# Editing an antibody against Lon protease

A loop serine, its backbone available for hydrogen bonding, sits among charged and hydrophobic patches on the ATP-dependent Lon protease of Sinirhodobacter populi. The binder is an antibody Fv with a heavy chain (HC) and a light chain (LC). All structures and outcomes here are model predictions, not experimental results.

Target: MLPDHLRDLVAAHMPIIALAEAGPSASDLADAPQLDHWMAMREFTGRIVLFGDVTGHPLLHDTGIVTSQLFGIDAKTGWARTLSRWYRLGRQLTLDNGAFPCPRGFLPVTDPDVVAAALAAHADEIRRPAAEARDQ

Starting design: VH: EVTLKESGPALVKPTQTLTLTCTFSGFSLSTSGGVVGWIRQPPGKALEWLANIWDAGGYVYNPSLKNRLTISKDTSKNQVVLTMTNMDPVDTATYYCARLDEGFYDVWGQGTMVTVSS VL: DIQMTQSPSSLSASVGDRVTITCLASEDISISLAWYQQKPGKAPKLLIYAASFLASGVPSRFSGSGSGTDYTLTISSLQPEDFATYYCQQGYDIPYTFGGGTKVEIK

A model of the two together, with the target as the first chain:
């Protein structure tokens, strides 16, 4: 039997993981806000979020945001899925001289393979408890 | 414009089941994403989180109330329903629904006062 | 669950005062913190998200700061309309949780 807090986390995250792996439909992206000058950031525990300039968000216009945990991303096709919603992705932020104003506690992650590995590791972390619960 | 509105009974007797409906507009739990949560506030007391439900169908409950709560959605009607069993006078509160976006509740309903008394 | 401890629980201040409210998380929440204002009989209103970003339409006298486990809301020059109860809320991990509130009263 899973501990209550892990069972709650699995219940919340498993559907989002499945949704992100499937990717968005055209209708999912049609109304999604867009992130420009975006980049992925990792906290020290390995959790990935996005920073960027958002448009099409009713409250956050004209400012940067830090998203909730990232569950899926395809920079080539131009989309991301966080815990809360889909985003369309525009141009990624490029740092010419290495200077980067990350909020305290975050490090930039410019290598998409590092991002992909972190997302896969999180998916495995959640799937393992869920598979154990079903097998019992 | 995003709006949410709570509906349900103003008065419930002890042991009865409360059913609250959140009707929202300006976003959908079937496209572009979204999360709706329920928060209550007893008169003169702090906010207490109850539940969230995601567009993908995931949900989570306040652990102290989880055996009394059921949350569901009807995406075709832009509605979320919260059911709370075995109501007690201590559950007297204003009940809010709100949209959660990126970890914060950016739009709140006006709230509905629910009184639990004999 | 992440516990949010708010202090003080209440304070009295005069118009024009600088007011600081603190929120302590039981574990690192990586700036995933919001502040809400609530006036009697009204729903809470989002003031600050991601520790320091002002929500649309919020006056610049409100500011937020902090990282890790320690966060603050500052009102640089208190106005009559700012007498309210303020709540912090962590948005880092499910279930999202609120602080106990700080009631700001006129002296």
């Amino acid at each position: 039997m899973l501990p209550d807090h892990l069972r709650d986390l699995v219940a919340a995250h498993m559907p989002i993981i499945a949704l992100a792996e499937a990717g968005p439909s055209a209708s999912d992206l049609a109304d999604a806000p867009q992130l420009d000058h975006w980049m992925a950031m990792r906290e020290f525990t390995g959790r990935i979020v996005l920073f960027g300039d958002v448009t099409g968000h009713p409250l956050l216009h004209d400012t940067g945001i830090v998203t909730s945990q990232l569950f899926g991303i395809d920079a080539k096709t131009g989309w991301a899925r966080t815990l809360s919603r889909w985003y369309r992705l525009g141009r990624q932020l490029t740092l010419d001289n290495g200077a980067f104003p990350c909020p305290r506690g975050f490090l930039p992650v410019t290598d998409p393979d590092v991002v992909a590995a972190a997302l896969a590791a999180h998916a495995d972390e959640i799937r393992r408890p869920a598979a154990e619960a079903r097998d019992q | 414009e995003v709006t949410l509105k709570e509906s349900g009974p103003a008065l419930v007797k002890p042991t009865q089941t409360l059913t609250l409906t959140c009707t929202f507009s300006g976003f959908s739990l079937s496209t572009s994403g979204g999360v709706v949560g329920w928060i209550r506030q007893p008169p003169g007391k702090a906010l207490e989180w109850l539940a969230n439900i995601w567009d993908a169908g995931g949900y989570v409950y306040n652990p102290s109330l989880k055996n009394r709560l059921t949350i569901s959605k009807d995406t075709s009607k832009n509605q979320v329903v919260l059911t709370m069993t075995n109501m007690d006078p201590v559950d007297t509160a204003t009940y809010y629904c709100a949209r959660l976006d990126e970890g914060f509740y950016d739009v709140w309903g006006q709230g509905t006062m629910v009184t639990v008394s004999s | 669950d992440i516990q949010m401890t708010q202090s003080p629980s209440s304070l009295s201040a005069s118009v024009g005062d600088r007011v600081t409210i603190t929120c302590l998380a039981s574990e690192d929440i990586s700036i995933s913190l919001a502040w809400y204002q609530q006036k009697p009989g009204k729903a809470p209103k989002l003031l600050i998200y991601a520790a320091s970003f002002l929500a649309s339409g919020v006056p610049s006298r409100f500011s937020g700061s902090g990282s890790g486990t320690d966060y603050t809301l500052t009102i640089s020059s208190l106005q009559p309309e700012d007498f309210a109860t303020y709540y912090c809320q962590q948005g880092y991990d499910i279930p999202y949780t609120f602080g106990g509130g700080t009631k700001v009263e006129i002296k």

Numbering is sequential along each chain, and residues without HC or LC belong to the target. Each step is compared with the working design, the best so far.

1. HC p.Ser32His, HC p.Glu102Gln and LC p.Ile31Val together are expected to hurt greatly. In the starting design, HC Ser32 touches Asp31, LC Ile31 lies against Pro103 and Phe106, and HC Glu102, in CDR-H3, hydrogen-bonds with Ser68, Thr82, Ser84 and Tyr87. The variant cannot be placed reliably, and no single edit can be blamed.

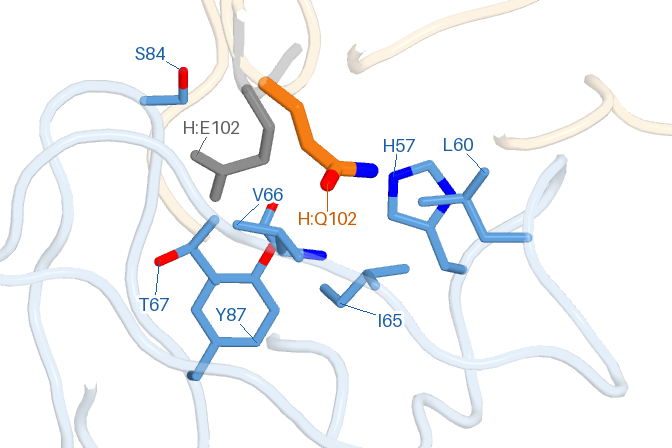
HC p.Glu102Gln is overlaid on the earlier pose, old side chain gray and new orange, with target Thr67, Ser84 and Tyr87 in blue. Throughout, dashed lines are the polar contacts of just the one model drawn; the text counts only contacts that most of the models share.

2. The calculation strongly disfavors HC p.Gly34Glu, in CDR-H1. The glycine backbone hydrogen-bonds to the Ser84 backbone, whereas the variant has no dependable pose. A side chain may obstruct this close approach.

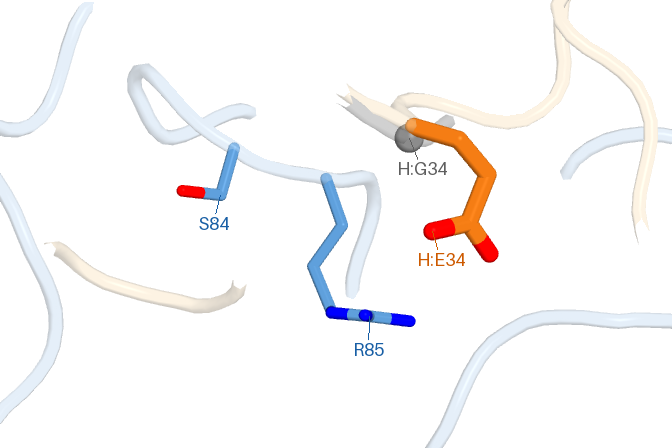
HC p.Gly34Glu is shown with target Ser84 and Arg85.

3. HC p.Ser32Leu, also in CDR-H1, is expected to hurt badly. A small polar residue against Asp31 becomes bulky and hydrophobic, plausibly a poor neighbor for a carboxylate, though its new contacts are uncertain.

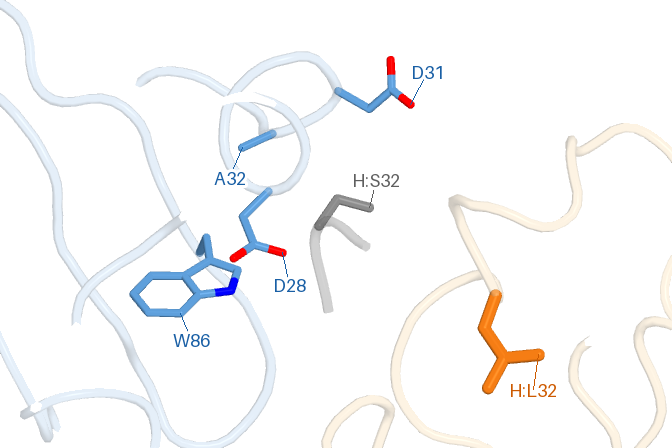
HC p.Ser32Leu is overlaid on the earlier pose near target Asp28, Asp31 and Trp86.

4. HC p.Gly34Gln is heavily disfavored. No trustworthy pose remains to support the Ser84 bond. Because neutral glutamine fares like glutamate, size or lost backbone flexibility is a likelier cause than charge.

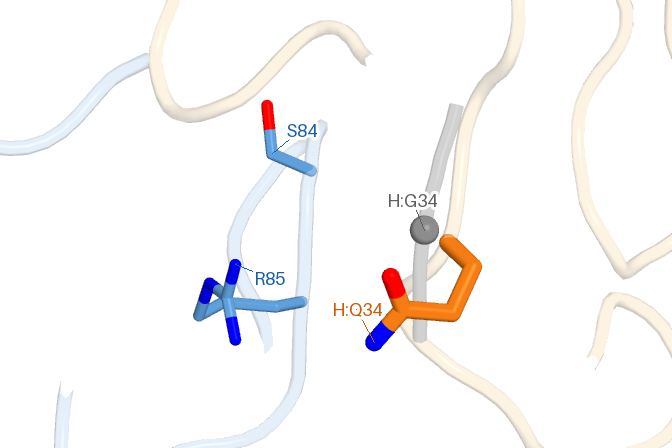
HC p.Gly34Gln appears beside target Ser84 and Arg85.

5. HC p.Ser32Phe is expected to hurt severely. An aromatic ring replaces the hydroxyl near Asp31, and the binder's placement becomes unclear. As with leucine, the position seems to prefer something small and polar.

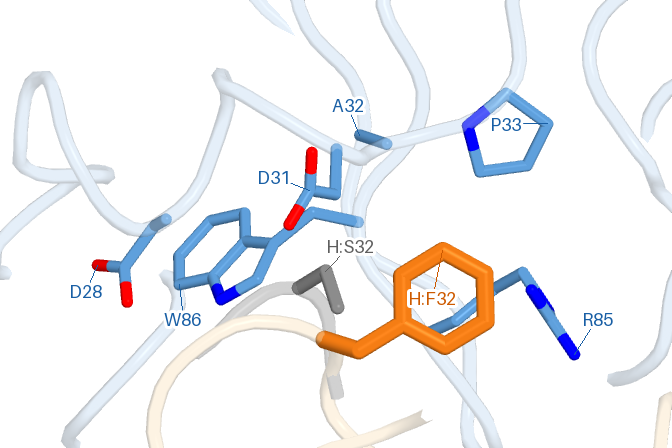
HC p.Ser32Phe is drawn with target Asp31, Arg85 and Trp86.

6. In CDR-L3, LC p.Ile94Arg is strongly disfavored. Isoleucine only grazes Ala12, and the arginine variant has no reliable pose, so contacts explain little. A long, charged side chain may suit this partly hydrophobic helix face poorly.

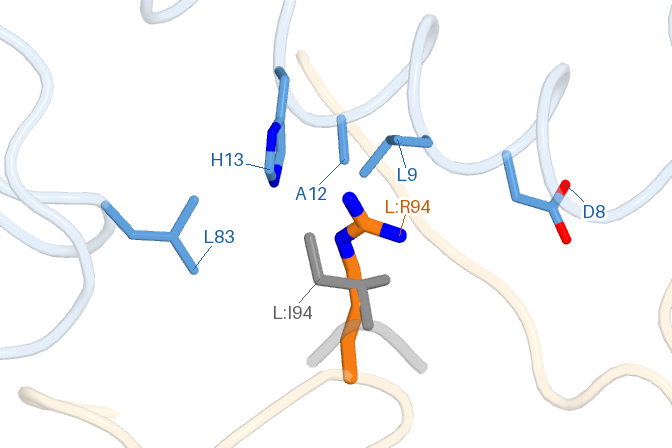
LC p.Ile94Arg is shown with target Asp8, Leu9, Ala12 and His13.

7. HC p.Phe104Glu, in CDR-H3, is expected to hurt greatly. Phenylalanine rests against Leu60, a nonpolar contact that a carboxylate probably cannot replace. The variant's own contacts are unresolved.

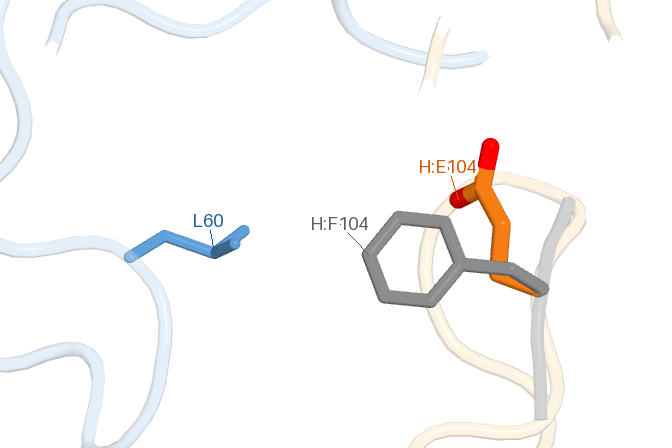
HC p.Phe104Glu appears beside target Leu60.

8. Combining HC p.Asp101Val, HC p.Glu102Phe and LC p.Asp93Trp is heavily disfavored. HC Asp101 hydrogen-bonds to His57 and forms a salt bridge with Arg85, while LC Asp93 merely brushes Leu9 and Arg47. Nonpolar side chains cannot reproduce the bonds of the CDR-H3 carboxylates, which may explain the uncertain pose, but the edits are not separated.

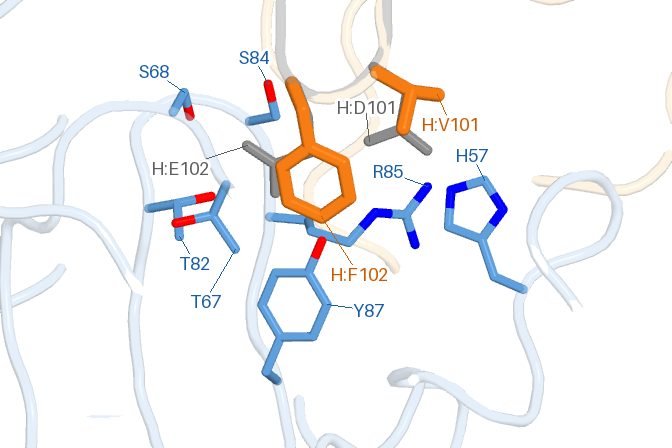
HC p.Glu102Phe and HC p.Asp101Val are overlaid on the earlier pose near target His57, Ser68, Arg85 and Tyr87.

9. HC p.Ser32Ala, HC p.Asp101Trp and LC p.Ser56Met are jointly expected to hurt badly. The original residues meet Asp31, His57 with Arg85, and Leu59, respectively; the variant has no credible placement. Losing the salt bridge is one possible cause among several.

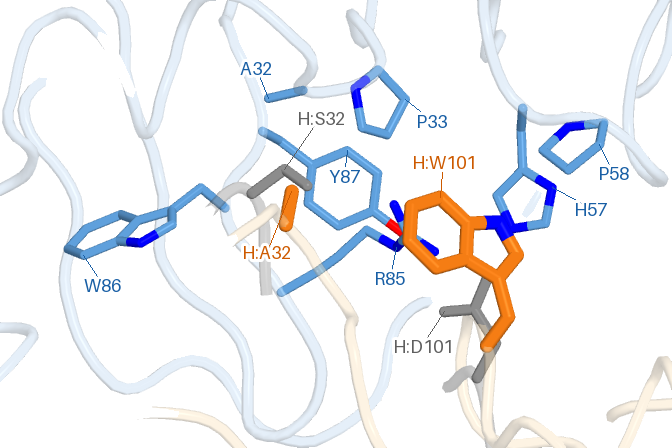
HC p.Ser32Ala and HC p.Asp101Trp are overlaid on the earlier pose near target His57, Arg85 and Trp86.

10. HC p.Leu100Asp, LC p.Phe53Arg and LC p.Tyr92His together are favored by the calculation, and all enter the working design. HC Asp100 skims Ser84, where leucine had no steady contact. In CDR-L2, LC Arg53 keeps phenylalanine's contact with Gly64, reaches Asp62 and hydrogen-bonds to the Thr63 backbone. In CDR-L3, LC His92 retains tyrosine's bonds to Glu43 and Arg47 and adds a side-chain bond to Arg47. Elsewhere, HC Ala56 gains Leu19 and HC Tyr59 gains Ala11, while HC Ser32 loses Asp31, HC Gly34 its Ser84 bond and HC Lys66 its Asp8 salt bridge. Better polar pairing may outweigh these losses, but credit belongs to the set.

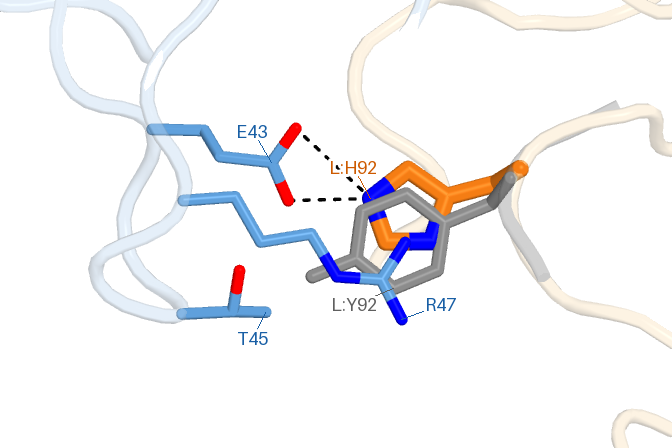
LC p.Tyr92His is drawn with target Glu43, Thr45 and Arg47.

11. HC p.Glu102Asn is strongly disfavored. Glutamate's network with Ser68, Thr82 and Tyr87 gives way to an unreliable pose. This lone edit suggests that the network needs glutamate's reach, its charge or both.

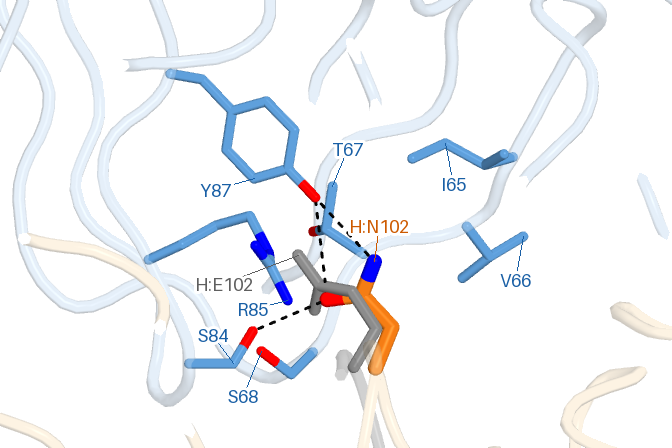
HC p.Glu102Asn is shown with target Thr67, Ser68, Ser84 and Tyr87.

12. In CDR-H2, HC p.Trp54Phe is expected to hurt. Tryptophan spans Ile16 and Leu83, whereas phenylalanine keeps only Leu83. Reduced hydrophobic coverage probably outweighs a new bond from HC Glu102 to Ser84.

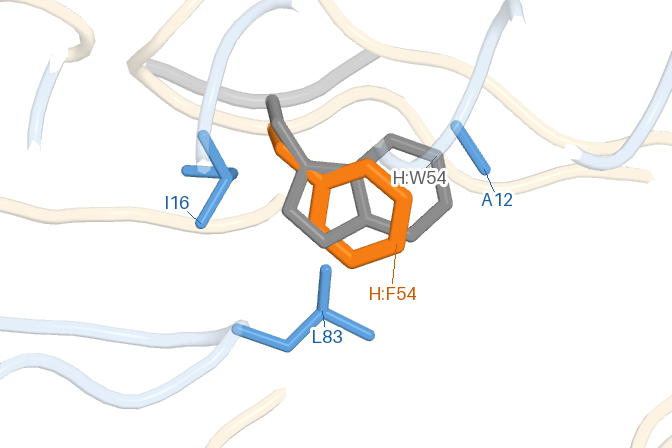
HC p.Trp54Phe appears with target Ala12, Ile16 and Leu83.

13. HC p.Tyr59Trp, in the same loop, is disfavored by the calculation. Both residues lie against Ala11 and bond to its backbone, but tryptophan loses the backbone bond to Ala12. The larger ring may shift the loop.

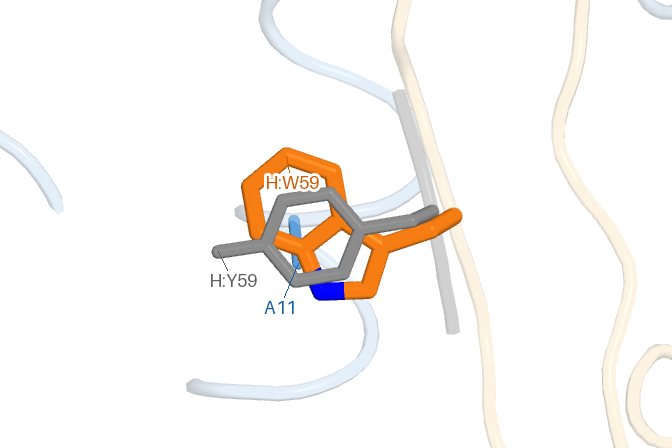
HC p.Tyr59Trp is drawn beside target Ala11.

14. HC p.Ala56Gly, also in CDR-H2, is expected to hurt greatly. Alanine's methyl nestles among Pro15, Ile16 and Leu19, which glycine hardly reaches, and HC Glu102 loses its packing against Ser84. New contacts with Asp31 and Glu43 do not compensate, perhaps because glycine leaves a hollow unfilled and loosens the loop.

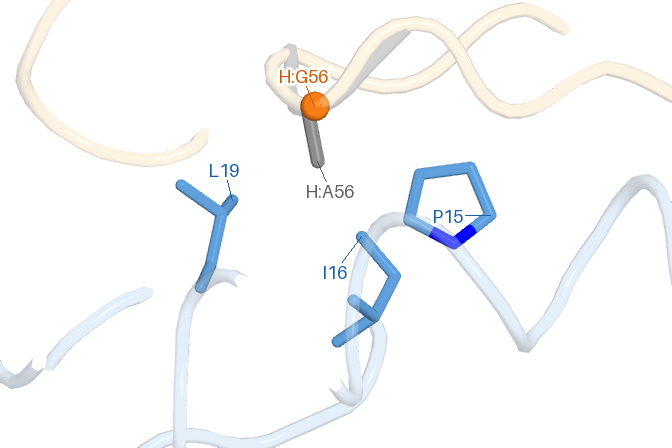
HC p.Ala56Gly is shown with target Pro15, Ile16 and Leu19.

15. LC p.Pro95Thr, in CDR-L3, is expected to help and joins the working design. Neither residue contacts the target steadily, so the effect is probably indirect, through loop shape. HC Gly34 regains its Ser84 bond, HC Trp54 meets Ala12 and LC Tyr49 bonds to the His61 backbone, while LC Asp93 loses a salt bridge with Arg47.

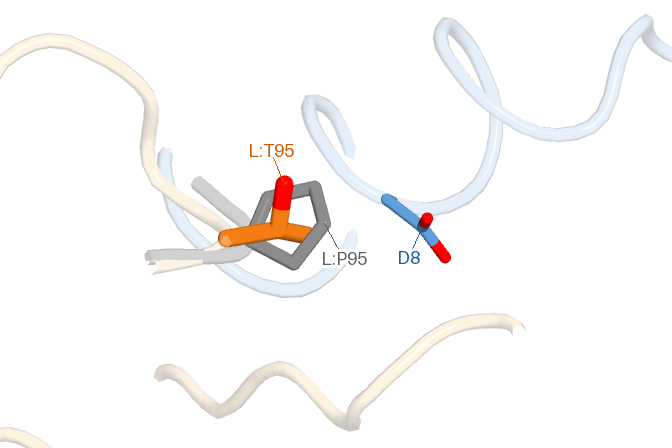
LC p.Pro95Thr appears with target Asp8.

16. HC p.Gly33Tyr, LC p.Leu54Arg and LC p.Ile94Tyr are disfavored as a group. HC Tyr33 leans on Arg85, which glycine only grazed, and LC Arg54 loses leucine's faint contact with His61. LC Tyr94 keeps Asp8, Leu9 and Ala12 but trades His13 for a hydrogen bond to His5. The backbone bonds to Ser84 and His61 gained in step 15 disappear, possibly through crowding, though no edit is isolated.

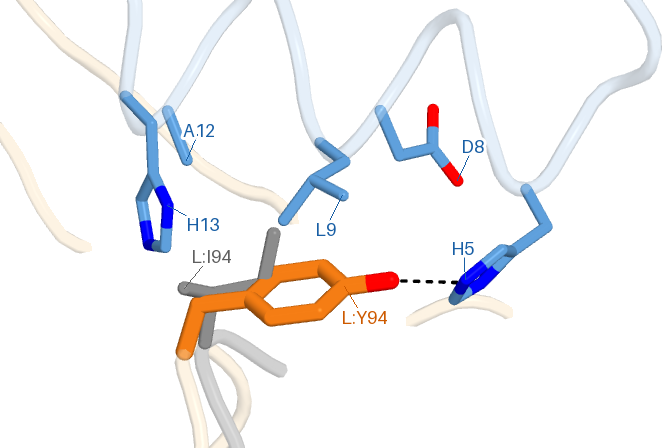
LC p.Ile94Tyr is drawn with target His5, Asp8, Leu9, Ala12 and His13.

The best design overall is that of step 15, carrying HC p.Leu100Asp, LC p.Phe53Arg, LC p.Tyr92His and LC p.Pro95Thr. The calculation strongly favors it over the start and predicts its interface with confidence.

Final design: VH: EVTLKESGPALVKPTQTLTLTCTFSGFSLSTSGGVVGWIRQPPGKALEWLANIWDAGGYVYNPSLKNRLTISKDTSKNQVVLTMTNMDPVDTATYYCARDDEGFYDVWGQGTMVTVSS VL: DIQMTQSPSSLSASVGDRVTITCLASEDISISLAWYQQKPGKAPKLLIYAASRLASGVPSRFSGSGSGTDYTLTISSLQPEDFATYYCQQGHDITYTFGGGTKVEIK

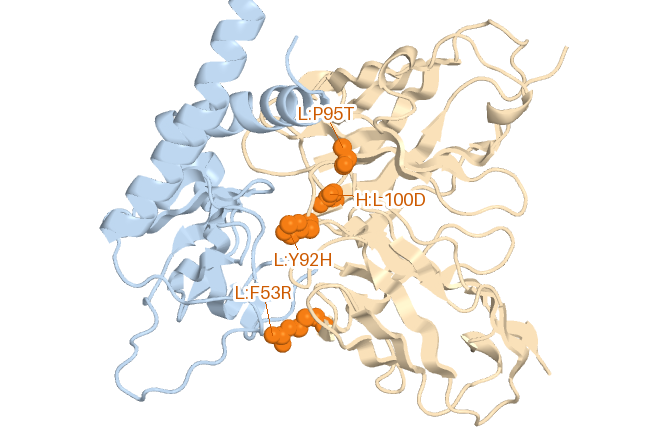
The final complex shows the target in pale blue and the binder in pale orange, with changed side chains as orange spheres.

For this target, the predictions favor an acidic CDR-H3. HC Glu102 serves the hydroxyls of Ser68, Thr82 and Tyr87, and HC Asp101, edited only in combinations, pairs with His57 and Arg85. The hydrophobic patches favor a broad ring at HC Trp54, a methyl at HC Ala56 and a branched nonpolar side chain at LC Ile94, with HC Tyr59 bonding to the Ala11 backbone. Polar HC Asp100, LC Arg53 and LC His92 are favored as a set, and LC Thr95 is preferred to proline.

The predictions argue against added bulk at HC Gly34, large hydrophobic residues at HC Ser32, a carboxylate at HC Phe104, and trimming HC Trp54, HC Ala56 or HC Glu102.